# Varying a minibinder against a NadR/Ttd14 AAA domain

One leucine on a target helix lay at the heart of this binding site, touched by four hydrophobic side chains of a 64-residue minibinder. The target was a NadR/Ttd14 AAA domain-containing protein from Sphingomonadales. All structures and binding effects described here came from computation, not experiment.

Target sequence: MAQGGADVKRICLHGPESTGKSTLGALLAADLECEVVPEYGRTYCAAHGTDIGTNELIHIAQTQDAMNRAAAERAAEVGAGFVLFDTDPLITAVWADMMFGTMQGYCRDAYFDSFTDFADLYLLLDIDLPFVDDGLRVYAQPAERQRFFDLCAAELDRRSVRYVRIQGLGEARFAAAKAAILESE

Starting binder: SERRIVRVLIGQFREVAALYRERGASPELEELLERLEVEVDAGSISESRAFQLLEEFVEAARRQ

Folding the sequences together gives this model.
Amino acid sequence: MAQGGADVKRICLHGPESTGKSTLGALLAADLECEVVPEYGRTYCAAHGTDIGTNELIHIAQTQDAMNRAAAERAAEVGAGFVLFDTDPLITAVWADMMFGTMQGYCRDAYFDSFTDFADLYLLLDIDLPFVDDGLRVYAQPAERQRFFDLCAAELDRRSVRYVRIQGLGEARFAAAKAAILESE
Amino acid sequence: SERRIVRVLIGQFREVAALYRERGASPELEELLERLEVEVDAGSISESRAFQLLEEFVEAARRQ
């Protein structure tokens, strides 16, 4: 019987599209010698553009969830201590609220609240420099990035998941994230 | 794992540099990228230098 979480600690990176998120995930995976599941939404938008609606966000969330589950199963099979997710469905719910939340009559699709297979720990990543500008970033202005970060934090609070806010840049950010992971038994 | 960390940092540097060139790097950023690439291609970069190299890139990109 495969049960995620008991022997494999699932860590999810959660935060605005920023220059450091995927790099941090790769650094942590290299250091902890575990798998990191890449953000599917970036791959999707590179192939299909950024003019996406609710159905596309649901597709992205479902695909990410499936990739994350498969990685957790692989980690359990090989006895890895950790598996990292570069986002999960919680971030796509935030995207929906950010993109459509000011529209008259907006109501979040029920799919987004139905996801409950939470990671064991979320790393809430603060805003950093635009380290990776891949042309897919729709909210480049400081106020918009701050608003997105605030929505990210609110979603974690609303869902009552365990998370740690990670601040800093570069090497200090990496060290803080690693410490949070190792301390969060 | 120090070599794995450096490999990750160099990989991200190359990926991001390619993206900025694709979208049009300023002359100043391009000059910096060329210098950093020579250093990266020479090999034997320490973990500390790899982090520092990316900080230089990020700072220059911020000014673009």

That leucine, the target's Leu27, met Ile5, Val8 and Leu9 from the binder's first helix and Phe51 from its third. Farther along, both helices reached a target loop spanning Leu129 to Gly135. Each step mutated the parent sequence, meaning the best design up to that point.

## Step 1: V8L

V8L was predicted to reduce binding sharply. Val8 had rested against the target's Ala26 and Leu27, and with leucine the binder had no reliable placement. Leucine is also hydrophobic but reaches farther, which suggests that space here was tight.

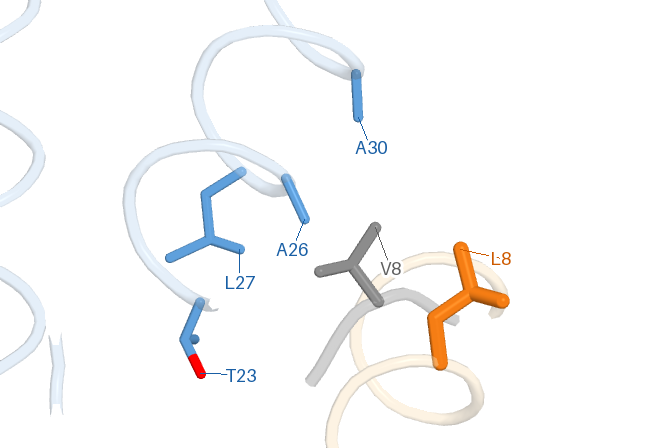
V8L overlaid on the parent pose, with the old side chain gray, the new one orange, and target Thr23, Ala26, Leu27 and Ala30 blue. Dashes in these pictures mark polar contacts in a single prediction; the text counts only contacts that most of the models share.

## Step 2: F51R

The F51R variant's affinity was estimated to be far below the parent's. Phe51 had contacted the target's Leu27, Gly170, Glu171 and Phe174, and no convincing complex emerged with arginine. Even with a glutamate nearby, a flexible, charged chain apparently could not replace the ring.

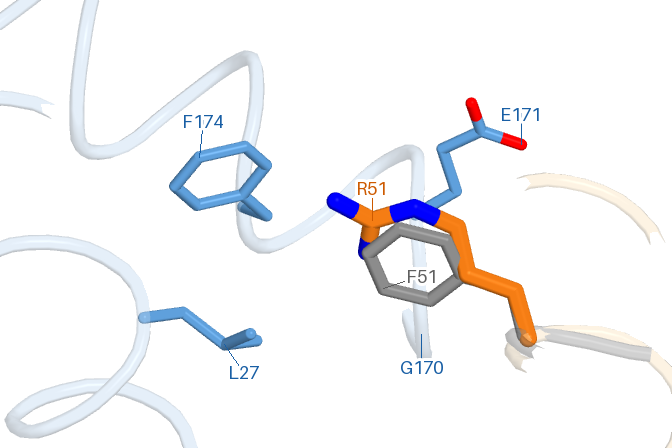
F51R overlaid on the parent pose, beside target Leu27, Gly170, Glu171 and Phe174.

## Step 3: R4M/I5A/L19F

The R4M/I5A/L19F variant was modelled as binding much less tightly. Arg4 had formed a salt bridge with target Glu33, Ile5 had covered target Leu27, Asp31 and Phe174, and Leu19 had met target Val132 and Asp134. The variant's position was uncertain. Shrinking Ile5 plausibly cost hydrophobic contact, but the three effects could not be separated.

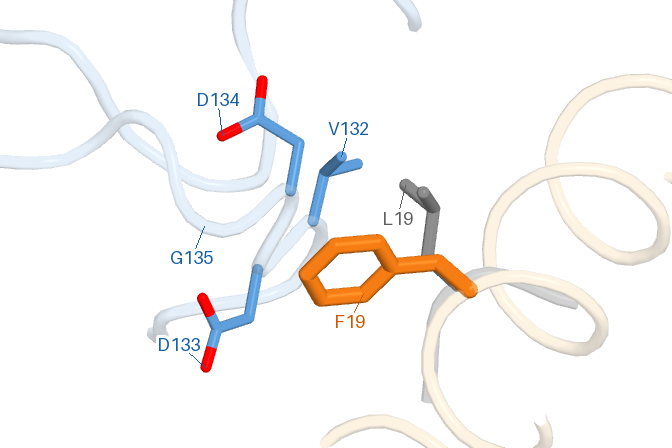
L19F overlaid on the parent pose, along target Val132 to Gly135.

## Step 4: V58L/R62A

The computed verdict on V58L/R62A was improved binding. On the third helix, Val58 had touched target Leu129 and Phe131, whereas Leu58 lay against target Val132. Arg62 had only grazed target Leu129, and the smaller Ala62 settled onto target Pro130. The binder's Arg23 also gained a salt bridge with target Asp133. The pair may have fitted this nonpolar stretch of loop better, and both mutations were carried forward.

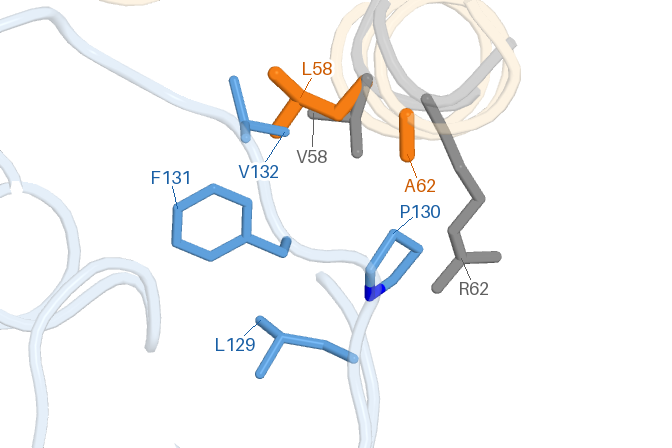
V58L/R62A with target Leu129, Pro130, Phe131 and Val132.

## Step 5: R4L/E55W

In predicted binding, R4L/E55W was badly impaired relative to the new parent. Arg4 had paired with target Glu33, and Glu55 had leaned on target Leu169. Leucine cannot form a salt bridge and tryptophan may have been too bulky, but without a dependable pose the cause stayed open.

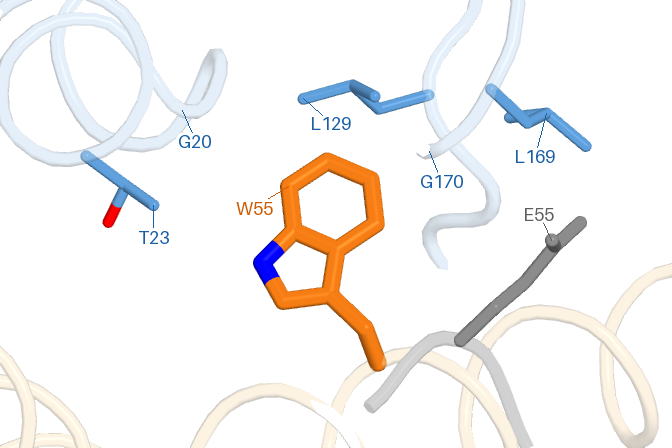
E55W among target Gly20, Thr23, Leu129, Leu169 and Gly170.

## Step 6: R23Y

The modelled effect of R23Y was a large drop in binding. On the first helix, Arg23 had held target Asp133 through both a salt bridge and a hydrogen bond to its backbone. Tyrosine bonded to the backbone of target Asp134 instead. Losing the positive charge beside two aspartates probably outweighed new contacts from Leu19 to target Val132 and from Leu58 to target Pro130.

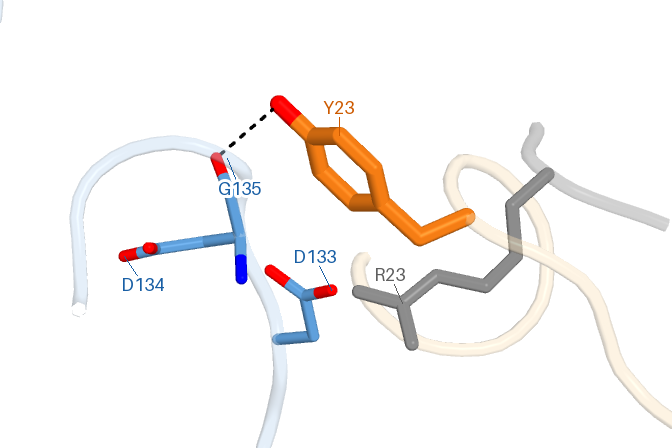
R23Y beside target Asp133, Asp134 and Gly135.

## Step 7: E47R

Affinity was estimated to be higher with E47R than in the parent sequence. Glu47, on the third helix, had put a negative charge close to target Glu171. Arginine turned that likely repulsion into a salt bridge and also touched target Phe174. Elsewhere, the binder's Tyr20 gained a hydrogen bond to the backbone of target Asp133. E47R joined the parent sequence.

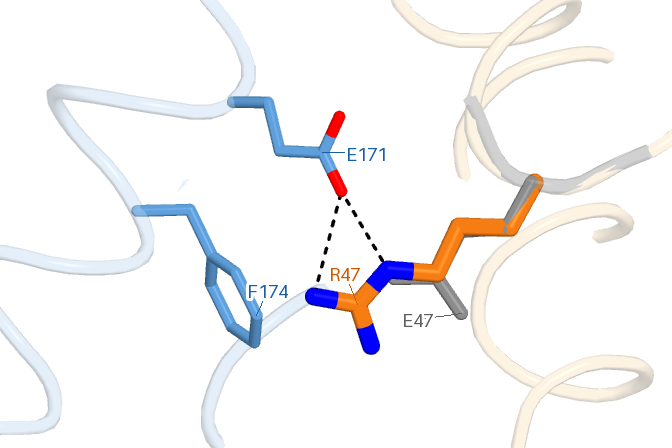
E47R with target Glu171 and Phe174.

## Step 8: L9N/L19P/L58I

The L9N/L19P/L58I variant was expected to bind far less tightly. Leu9 had sat against target Leu27, Leu19 had brushed target Asp134, and Leu58 had met target Val132. No trustworthy arrangement was found for the variant. Asparagine put a polar group at a hydrophobic contact, proline tends to disrupt helices, and isoleucine branches differently, so any of them could have contributed.

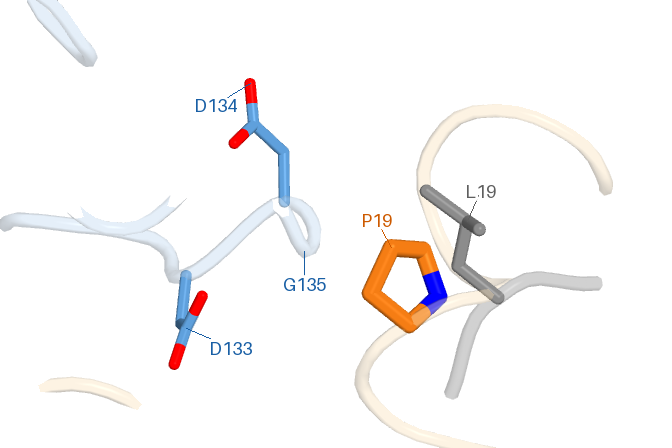
L19P overlaid on the parent pose, near target Asp133, Asp134 and Gly135.

## Step 9: R47I/F51H

For R47I/F51H, the predicted verdict was much worse binding. The mutations removed Arg47's salt bridge to target Glu171 and put a smaller, more polar ring where Phe51 had met target Leu27 and Phe174. The binder could not be placed with confidence. This echoed step 2, although neither mutation was tested alone.

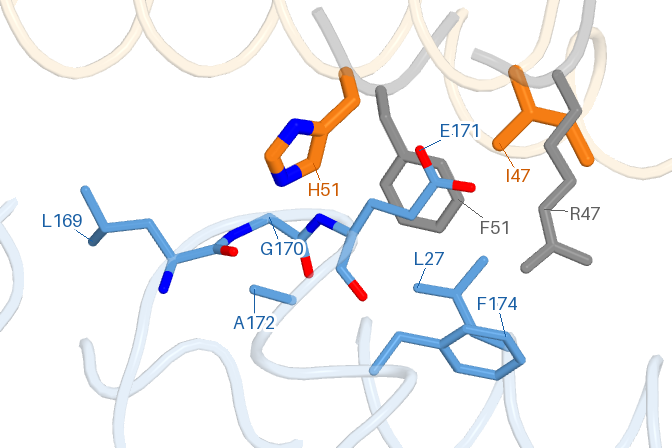
R47I/F51H overlaid on the parent pose, with target Leu27, Gly170, Glu171 and Phe174.

## Step 10: V8Y

Computed binding was severely impaired by V8Y. Valine's contacts with target Ala26 and Leu27 gave way to an ill-defined complex. Both larger residues tried here fared poorly, consistent with a close approach between helices that leaves room only for a compact side chain.

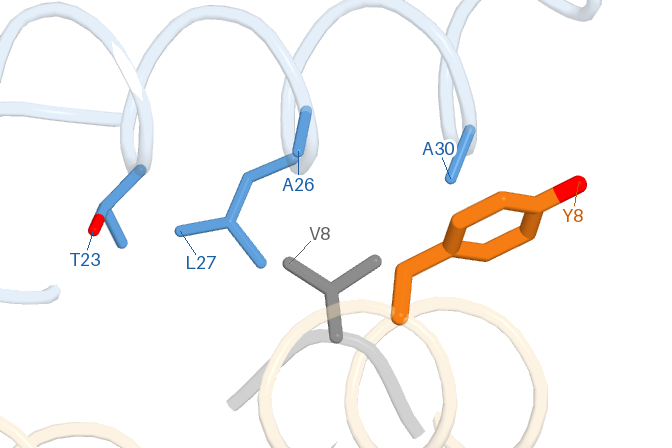
V8Y facing target Thr23, Ala26, Leu27 and Ala30.

## Step 11: L9E

L9E was predicted to weaken binding greatly. Leu9 had helped cover target Leu27, and the glutamate variant found no clear binding mode. Burying a charge against a leucine is costly, which likely explains the result and suggests that L9N had contributed in step 8.

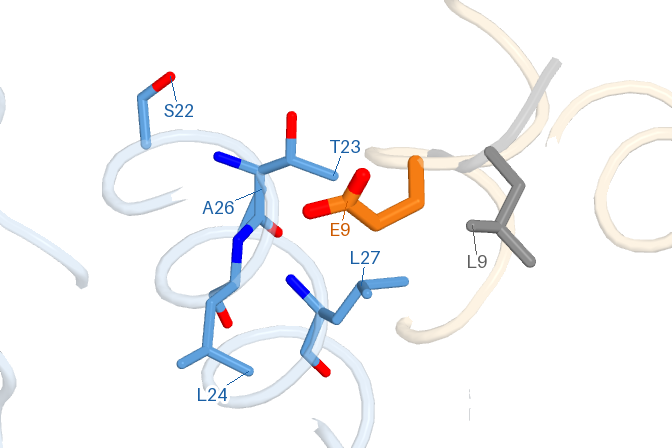
L9E overlaid on the parent pose, near target Thr23, Leu24, Ala26 and Leu27.

## Step 12: R4V/R23H/L58V

Estimated affinity for R4V/R23H/L58V fell far below the parent's. Val4 touched target Ala30 in place of the bridge to target Glu33, and position 58 shifted from target Val132 to Pro130. His23 made no stable contact, so arginine's hold on target Asp133 vanished, along with Tyr20's hydrogen bond. Step 6 makes the loss of Arg23 a reasonable suspect, though the other mutations may have mattered.

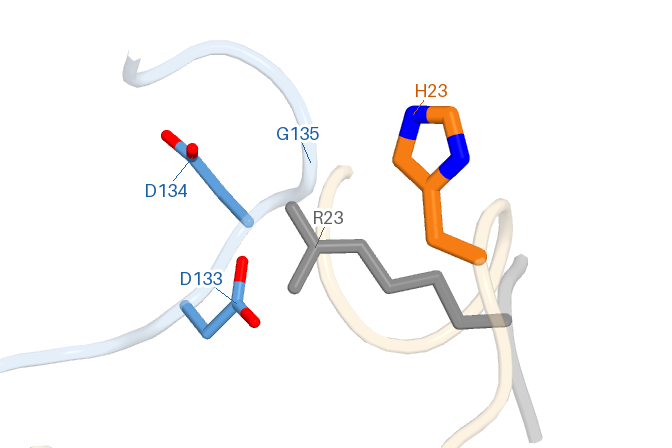
R23H beside target Asp133, Asp134 and Gly135.

## Step 13: R4E

The R4E variant was modelled as binding about as tightly as the parent, and it was not kept. Glu4 lost the salt bridge to target Glu33 and only skimmed target Ala30. Meanwhile, the binder's Ser1 gained a backbone hydrogen bond with that alanine, and Ala62 regained contact with target Pro130. Either the bridge was worth little or these contacts made up for it.

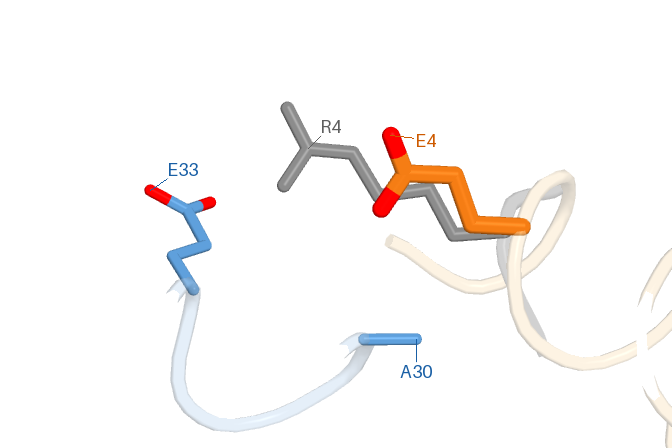
R4E with target Ala30 and Glu33.

## Step 14: R4K/Q12S/E55D

The verdict on R4K/Q12S/E55D was a predicted improvement. On the first helix, Ser12 kept glutamine's hydrogen bond and packing with target Thr23. Lys4 gave up the bridge to target Glu33 and just reached target Ala30. Asp55 only brushed target Leu169 and Gly170, where Glu55 had rested on the leucine, and Ala62 again met target Pro130. Shorter side chains may have let the binder seat better, but the contacts do not clearly explain the gain. All three mutations were retained.

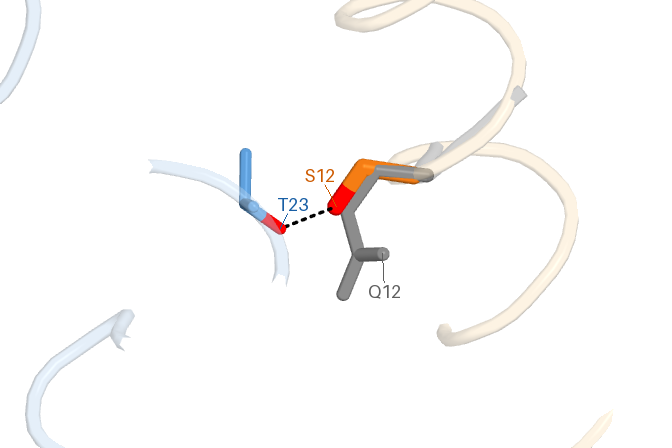
Q12S next to target Thr23.

## Step 15: I5Y/V16I/L19Y

Modelled binding was heavily impaired in I5Y/V16I/L19Y. Ile5 had fitted against target Leu27, Asp31 and Phe174, Val16 had lightly touched target Val132, and Leu19 had lain on target Asp134. The variant lacked a credible pose. All three mutations enlarged side chains on the first helix, so crowding is a plausible cause.

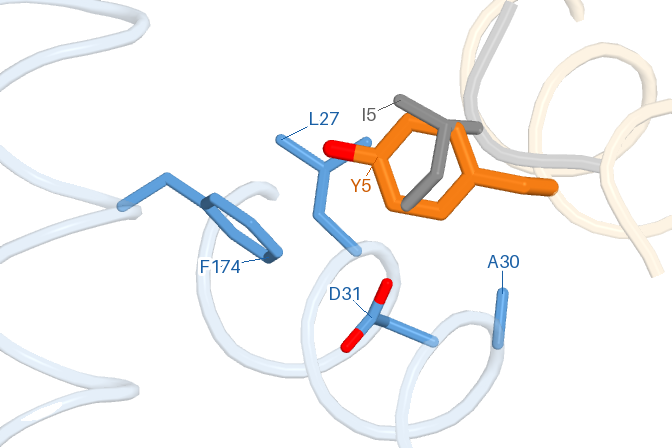
I5Y among target Leu27, Ala30, Asp31 and Phe174.

## The design carrying R4K/Q12S/E47R/E55D/V58L/R62A

The best design overall came from step 14 and included the mutations of steps 4 and 7. It was predicted to bind far better than the start, with a confidently modelled interface.

Final binder: SERKIVRVLIGSFREVAALYRERGASPELEELLERLEVEVDAGSISRSRAFQLLDEFLEAAARQ

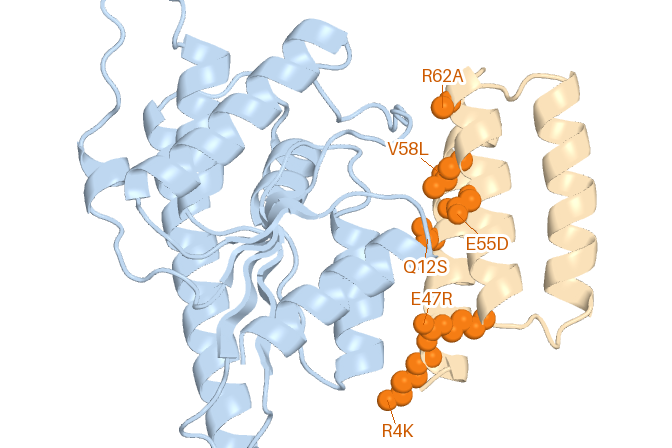
The final complex, with the target pale blue, the binder pale orange and side chains that differ from the start as orange spheres.

## What this target wants from a binder

The predictions favored a closely fitted hydrophobic cluster around target Leu27: isoleucine at binder position 5, compact valine at 8, leucine at 9 and phenylalanine at 51. Around it, they favored arginines at 23 and 47, facing the target's acidic Asp133 and Glu171. Nonpolar Leu58 and Ala62 were favored as a pair against target Val132 and Pro130. A small serine at 12 sufficed to hydrogen bond with target Thr23, while position 4 tolerated either charge.

The predictions argued against extra bulk at binder position 8, charge at 9 or 51, an acid at 47, and replacing Arg23. Changes at 5 and 19 also fared poorly, but were only tested alongside other mutations.